Computed mutants of a minibinder for an Acrobeloides nanus protein

The target is the NR LBD domain-containing protein from Acrobeloides nanus, and the binder is a 71-residue minibinder.

Target sequence: MDQETFNKSQGLWIPFHHKQLNLLINPMKSLKLTEYELVYLIAQILWTLQDDEDYSEQTRLVAEEVSEQIASELHNYYLYQIGLTNYAHRLVNLTKLIESSKVVLNAKKDVFILARIFDLFECDLTKSELFDWKE

Starting binder, the first working design: MSRLEKLAKKLKKQHRRYKSSLEEIEEYYKKNPDASPDELQSAKEKVTKKNVRKYRKTVRDVFLNKDDDDN

Modelled complex:
Amino acid sequence: MDQETFNKSQGLWIPFHHKQLNLLINPMKSLKLTEYELVYLIAQILWTLQDDEDYSEQTRLVAEEVSEQIASELHNYYLYQIGLTNYAHRLVNLTKLIESSKVVLNAKKDVFILARIFDLFECDLTKSELFDWKE
Amino acid sequence: MSRLEKLAKKLKKQHRRYKSSLEEIEEYYKKNPDASPDELQSAKEKVTKKNVRKYRKTVRDVFLNKDDDDN
């Protein structure tokens, strides 16, 4: 019985790029993201256009405007809600995660990858001390 | 309320609904002896694609549309 047949027989229909997803998820966990930083990443990832697709100019303009508005909200979050004036290092790390997500999503056009990122809402982020300070 | 906070609330609610839909699909196929793993996976993919589209629309509406309704 080959591995693919065995996985189906066990109800384990898991995409084979799951290990590569962990290379994205583990760095996200290690940064101890706040809920709003996670939401920022998810929103940017959702609206980051894939390099190998042909998009209309209107779609590109919408994506650019969405990304700019999301970035503006993160700035306001750091300065006015958190009181963190020097967030440059943190922003660099978040940006690296967004770029890594482009590589992973382009290589494995699998809708489940994006859904697995959303699972972070259910896990330690809702129970971490980081969520307490945003209230 | 900030737009990030509004988005967080909407996405968390949508994600909980998505997870419930996946559980319903799994329970249905668990009780159906004729269902194959391919049918289960296809049903999960269909729901997941629909929810990713909904997530994208929610993000766009929060950041590009002025009001998404009073909620």

Every structure and every binding outcome below was computed with a model, and none was measured in the laboratory.

The first mutant carried L4->E and P37->D. L4, in the binder's helix 1, packed on the target's Y36 and E73, while P37, in helix 2, only came near the target's S9. For this variant, predicted affinity for the target stayed level with the working design, which was kept. E4 sat near the target's E35, a like charge, but it packed on the target's Y36, V39 and Y40, and its backbone hydrogen-bonded to Y40. Those contacts may have offset the repulsion. D37 touched nothing steadily.

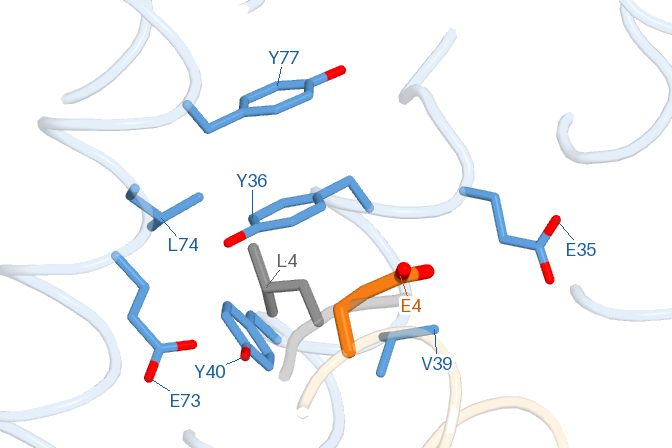
Close-up of L4->E, with the old side chain in gray, the new one in orange and the target's E35, Y36, V39, Y40, E73, L74 and Y77 in blue. These views use one predicted model apiece and draw its polar contacts as dashes; the text follows the consensus of the predictions, so the two can differ.

The next mutant combined H15->M in helix 1 with V59->I in helix 2. H15 packed on the target's F118 and hydrogen-bonded to its D119; V59 packed on the target's A43 and W47. Together, the two mutations were predicted to weaken binding, so neither was kept. I59 held its old contacts and added the target's L46. M15 packed on the target's I42, F118 and F121, but methionine cannot replace the hydrogen bond to D119, which may be part of the cost.

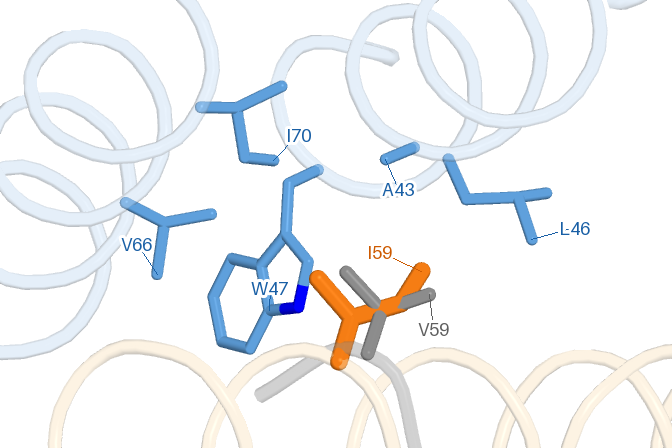
Close-up of V59->I beside the target's A43, L46, W47, V66 and I70.

Four helix 2 mutations came next: E45->V, T48->Y, R56->F and R60->F. E45 packed on the target's F112, and T48 on its V111 and F112. R56 packed on the target's L46, with its side chain hydrogen-bonded to the backbone of L46 and its own backbone to W47. R60 packed on W47. My guess, from the computed result, is that this set weakens binding severely; the working design stood. The model could not place the mutant with confidence, so there are no new contacts to read. Losing two positive charges at 56 and 60 may have contributed.

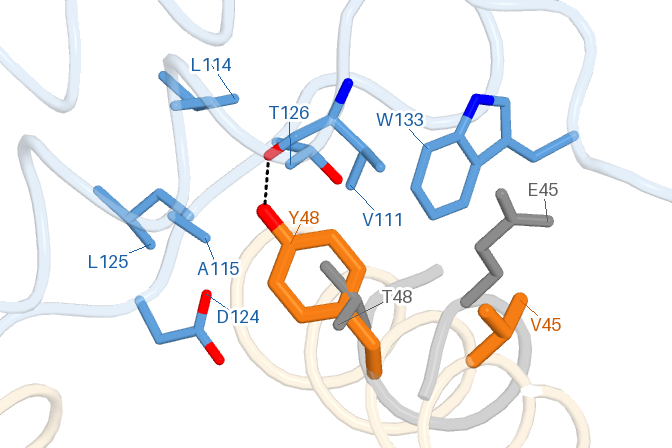
Close-up of E45->V and T48->Y, with the target's V111, L114, A115, D124, L125, T126 and W133.

Another mutant paired P37->M with K49->E, both in helix 2. P37 still had only its slight approach to the target's S9, and K49 packed on the target's V111. Upon these changes, the complex was predicted to form as readily as before, and the working design was left alone. M37 now packed on S9, and E49 still packed on V111. The binder's E26 also reached the target's F6, and its L40 reached M1. The contacts do not explain why these additions brought no predicted gain.

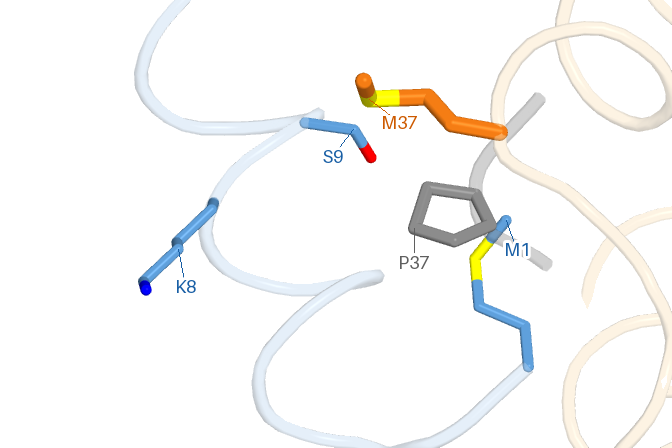
Close-up of P37->M, with the target's M1, K8 and S9.

K19->Y and E45->P were then tried together. K19, in helix 1, formed a salt bridge with the target's D119; E45 packed on the target's F112. The pair yielded a binder predicted to grip the target far less firmly than the working design, and it was dropped. Y19 hardly met D119, P45 had no steady contact, and the binder shifted. L11 lost the target's F118 and F121, and Y18 lost A115. Proline tends to disrupt the middle of a helix, a likely contributor here.

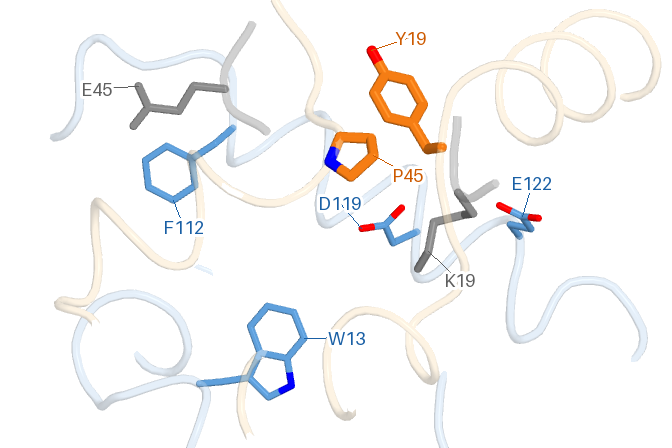
Close-up of K19->Y and E45->P, with the target's W13, F112, D119 and E122.

The next mutant had A8->L and Y18->R in helix 1, and E45->S and Y55->F in helix 2. A8 packed on the target's E35, Y18 on A115, E45 on F112, and Y55 on L46 and F118. For this variant, predicted affinity relative to the working design was unchanged, and the design was not updated. The binder, however, settled in a different pose. L8 packed on the target's V111, F112 and A115; R18 packed on L46 and W47, formed a salt bridge with E53, and hydrogen-bonded to the backbone of L46. F55 packed among the target's Y36, V39, Y40, A43, I70 and E73, while S45 touched nothing steadily. With the whole binder moved, the result says little about any one position.

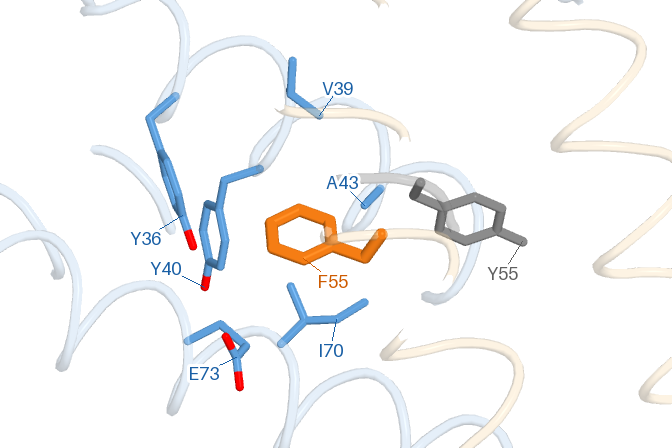
Close-up of Y55->F, with the old binder laid onto the new pose and the target's Y36, V39, Y40, A43, I70 and E73.

Q41->K and L64->M, both in helix 2, followed. Q41 packed on the target's F112, and L64 on its E65 and V66. The two mutations were predicted to have no effect on binding, and the working design was retained. K41 made only slight contact with F112. M64 kept E65 and V66 and added the target's V62, as might be expected of a greasy side chain of similar size.

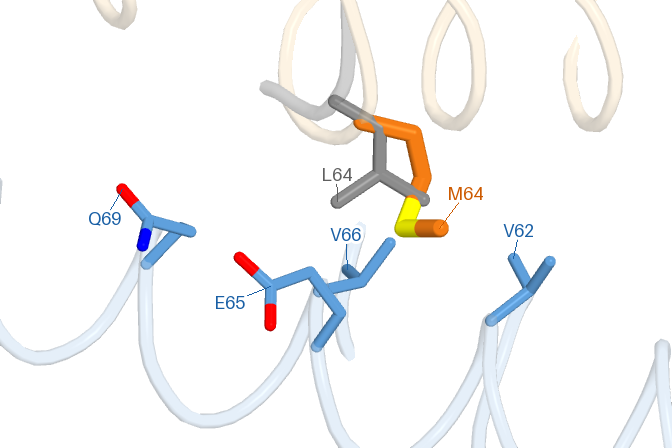
Close-up of L64->M, with the target's V62, E65, V66 and Q69.

A further mutant carried E5->N and Y18->R in helix 1, with K44->A and K49->S in helix 2. E5 packed on the target's Y36, Y18 on A115, K44 on F112 and K49 on V111. My guess, following the prediction, is that this combination weakens binding; the working design was unchanged. N5 and A44 kept their contacts, but R18 and S49 had none that were steady. The binder also shifted, and its H15 and K19 both lost their polar links to the target's D119, a plausible reason for the decline.

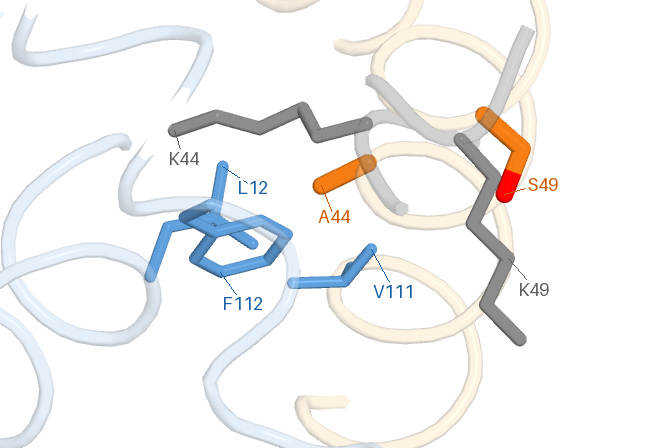
Close-up of K44->A and K49->S, with the old binder laid onto the new pose and the target's L12, V111 and F112.

Next came P37->G, D38->E, R56->K and R60->K, all in helix 2. P37 barely neared the target's S9, and D38 had no steady contact. R56 held the target's L46 and W47 as described earlier, and R60 packed on W47. Upon these mutations, the complex was predicted to form just as readily, and the working design remained. K56 packed on L46 and W47 and kept its backbone hydrogen bond to W47, though not the side-chain one to L46. K60 packed on W47 and V62. Lysine keeps the length and positive charge of arginine, which probably helped.

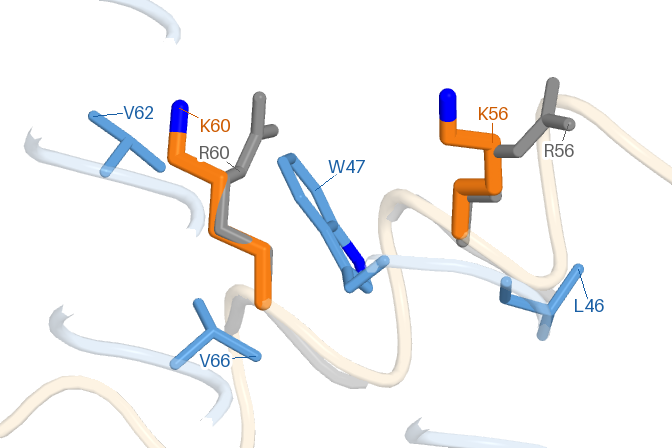
Close-up of R56->K and R60->K, with the target's L46, W47, V62 and V66.

The same two arginines then became R56->L and R60->V, starting from the same contacts with the target's L46 and W47. This yielded a binder predicted to grip the target much less firmly than the working design, so both arginines stayed. L56 packed on the target's L46, W47 and Q50, and V60 still packed on W47. Greasy contact was therefore not lacking. What had gone was the positive charge, the likelier reason given that lysines were tolerated.

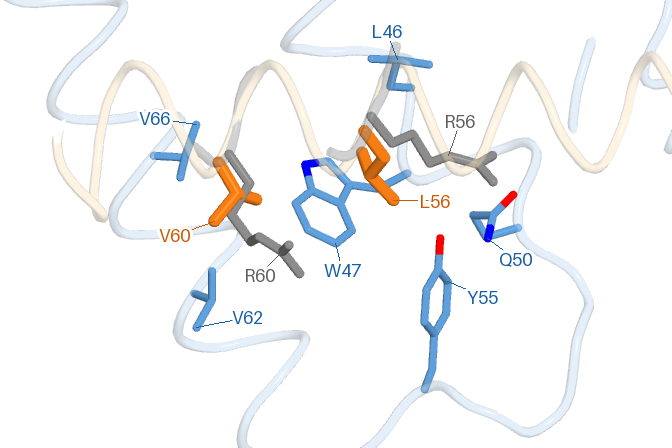
Close-up of R56->L and R60->V, with the target's L46, W47, Q50, Y55, V62 and V66.

Another mutant joined Q41->L to E45->K; both original residues packed on the target's F112. For this variant, predicted affinity relative to the working design held level, and the design did not change. L41 and K45 still packed on F112. That broad aromatic face can apparently accept quite different neighbors.

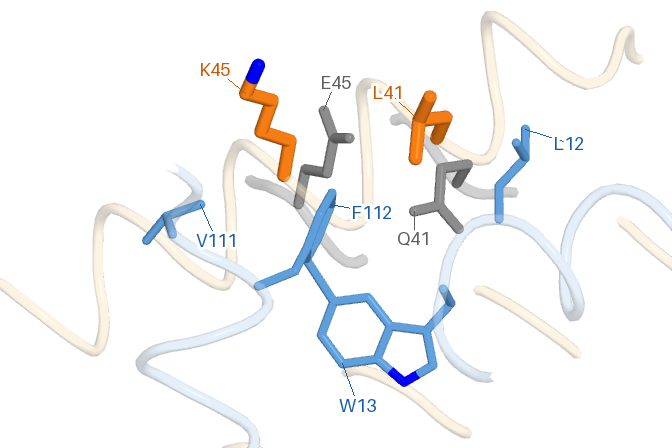
Close-up of Q41->L and E45->K, with the target's L12, W13, V111 and F112.

E45->K returned alongside R3->Y in helix 1. R3 formed a salt bridge with the target's E73, packed on it, and hydrogen-bonded to Q69; its backbone also bonded to E73. E45 packed on F112. The pair was predicted to have no effect on binding, and the working design was kept. Y3 still packed on E73, and K45 on F112. The contacts do not show why losing the salt bridge cost nothing.

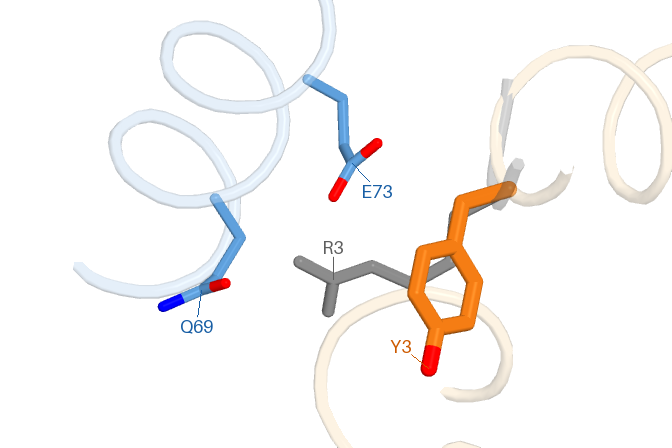
Close-up of R3->Y, with the target's Q69 and E73.

A8->Y, Y18->Q, E45->F and L64->P were tried next. A8 packed on the target's E35, Y18 on A115, E45 on F112, and L64 on E65 and V66. My guess, from the computed outcome, is that this set weakens binding greatly; none was kept. Y8 packed on the target's E35, V39 and F121 and hydrogen-bonded to E35, while F45 packed on V111 and F112. Q18 lost steady contact, and P64 kept only a backbone hydrogen bond to Q69. The binder shifted, and R3 lost its salt bridge to E73. Tyrosine is far bulkier than alanine and may have pushed helix 1 away.

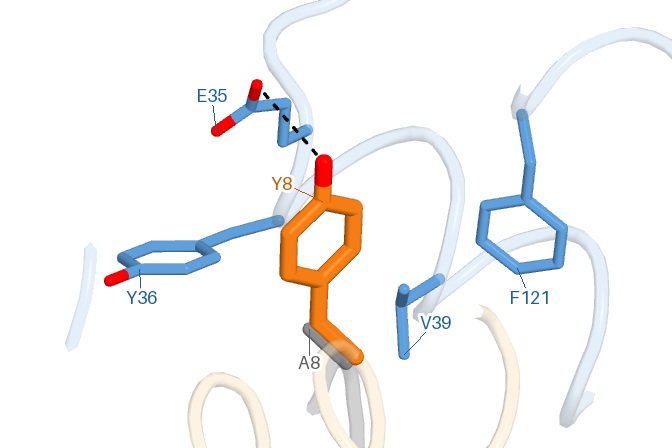
Close-up of A8->Y, with the target's E35, Y36, V39 and F121.

The next mutant paired P37->F with F63->M in helix 2. P37 barely approached the target's S9, while F63 packed on Q69, I70 and E73. Upon these two mutations, the complex was predicted to form more readily, so both entered the working design. F37 packed on S9, and M63 kept all of F63's contacts. The binder's E26 and K30 now packed on the target's F6, and L4 reached Y77. The added greasy surface at 37 may have helped, but the two mutations were not separated.

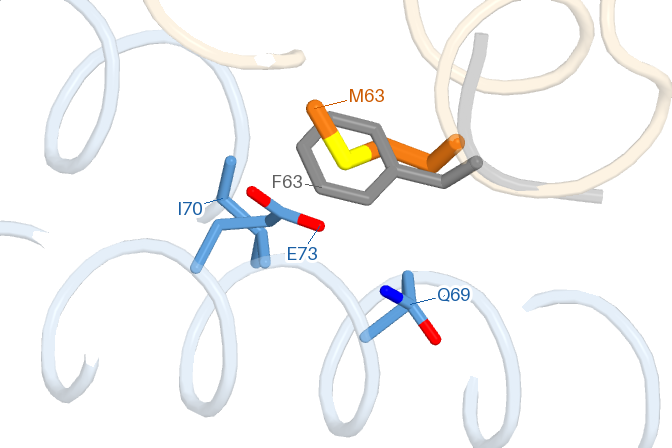
Close-up of F63->M, with the target's Q69, I70 and E73.

From this new working design, L4->K and E26->I were made in helix 1. L4 packed on the target's Y36, E73 and Y77, and E26 on F6. The result was a binder predicted to grip the target far less firmly than the working design, which stood. No reliable placement emerged, so contacts cannot explain the drop. A charge at position 4 is not an obvious culprit by itself, since L4->E had been tolerated.

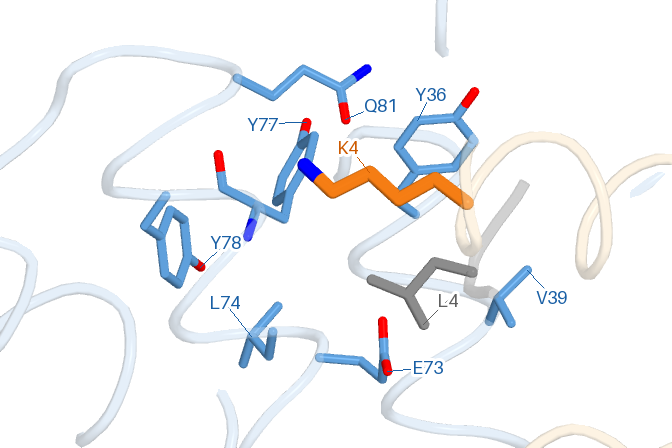
Close-up of L4->K, laid onto the earlier design's pose, with the target's Y36, V39, E73, L74, Y77, Y78 and Q81.

E45->M and V52->I, in helix 2, came next. E45 packed on the target's F112, and V52 on V111 and L114. For this variant, predicted affinity relative to the working design stayed level, and neither mutation was adopted. M45 packed on V111 and F112; I52 kept L114 and exchanged V111 for A115. One greasy contact seems to have been traded for another.

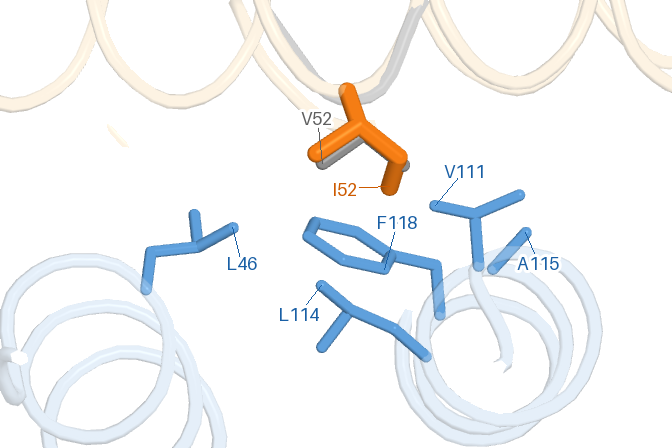
Close-up of V52->I, with the target's L46, V111, L114, A115 and F118.

Then R3->H, K12->A and E26->I in helix 1 were combined with L64->I in helix 2. R3 and K12 formed salt bridges with the target's E73 and E35, respectively. E26 packed on F6, and L64 on E65 and V66. Together these mutations were predicted to weaken binding drastically, and the working design was untouched. Again the model gave no trustworthy pose. Alanine at 12 cannot pair with E35, which may be one cause among several.

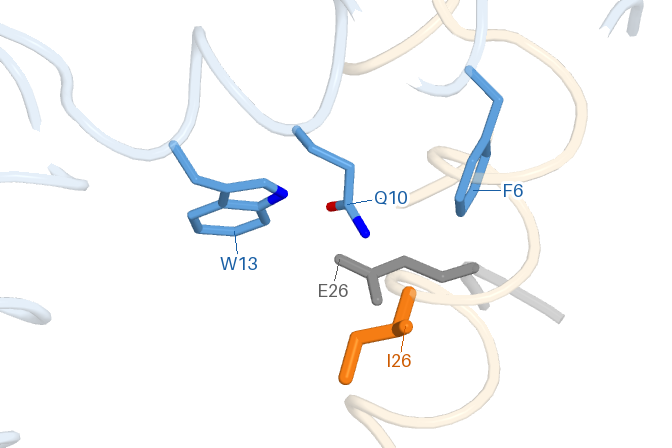
Close-up of E26->I, laid onto the earlier design's pose, with the target's F6, Q10 and W13.

Another mutant held S2->T in the leading loop, K19->Q and L22->M in helix 1, and F37->D in helix 2. S2 lay at the edge of the target's Q81, K19 formed its salt bridge with D119, L22 had no steady contact, and F37 packed on S9. My guess, in line with the prediction, is that the set leaves binding unchanged, and the working design kept its residues. T2 and M22 made only marginal contact, and D37 none that was steady. Q19 hydrogen-bonded to D119, so a polar link survived the loss of charge, perhaps softening the change.

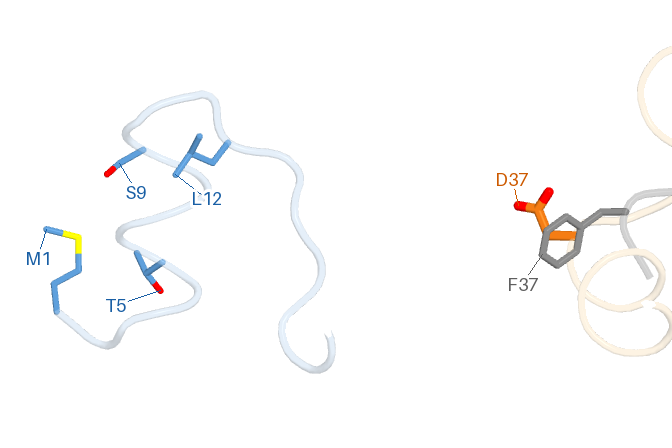
Close-up of F37->D, with the target's M1, T5, S9 and L12.

A8->G, L11->F and Y29->F in helix 1 were then joined to T48->S in helix 2. A8 packed on the target's E35, L11 on F118 and F121, and T48 on V111 and F112; Y29 only skimmed M1. Upon these mutations, the complex was predicted to form more readily, and all four joined the working design. F11 packed on the target's V39, I42 and F118. G8 and F29 touched little, and S48 kept F112 alone. The larger aromatic ring at 11 suits those greasy neighbors and may account for some of the gain, though no mutant isolated it.

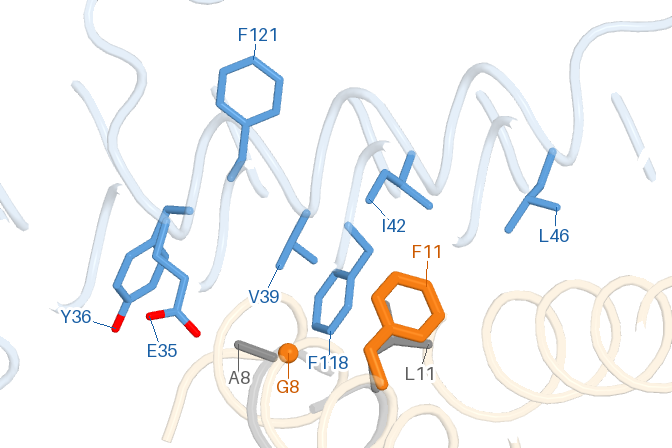
Close-up of A8->G and L11->F, with the target's E35, Y36, V39, I42, L46, F118 and F121.

That mutant was the best design overall, predicted to bind better than the start. It carries A8->G, L11->F, Y29->F, P37->F, T48->S and F63->M.

Final binder sequence: MSRLEKLGKKFKKQHRRYKSSLEEIEEYFKKNPDASFDELQSAKEKVSKKNVRKYRKTVRDVMLNKDDDDN

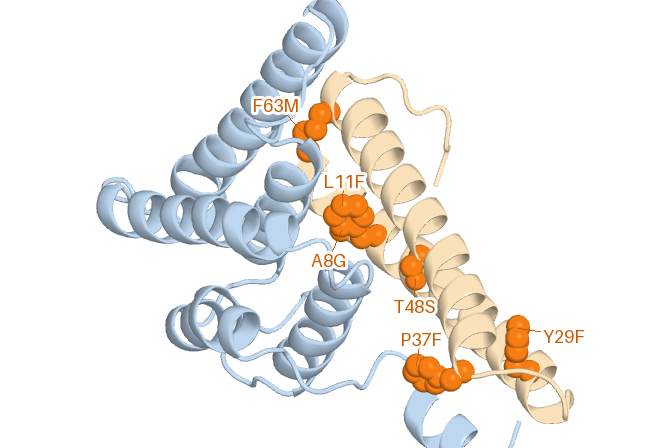
The whole final complex, with the target in pale blue, the binder in pale orange and the side chains that differ from the start as orange spheres.

Taken together, the predictions favor a binder that sets greasy side chains against the target's hydrophobic patches and charged or polar ones at their edges. Positions 56 and 60, beside the target's L46 and W47, favor long, positively charged side chains: lysine was tolerated, while both sets of greasy replacements fell sharply. Positions 15 and 19 face the target's D119 and seem to want polar groups able to bond with it; glutamine sufficed at 19. K12 pairs with the target's E35 and is best kept, though it was tested only within a larger set. R3 pairs with E73, yet tyrosine there cost nothing.

Position 11 favors a greasy residue, possibly phenylalanine, against V39, I42 and F118. Methionine works at 63, and leucine or methionine at 64. Position 8 probably prefers something small. Positions 37, 41 and 45 are forgiving: 37 accepted several residues, so the benefit of phenylalanine there is uncertain, and 45 accepted lysine and methionine beside F112. The predictions advise against proline within the helices, stripping the charge from 56 and 60, and isoleucine at 26, which appeared in two sharply weakened mutants, though never alone.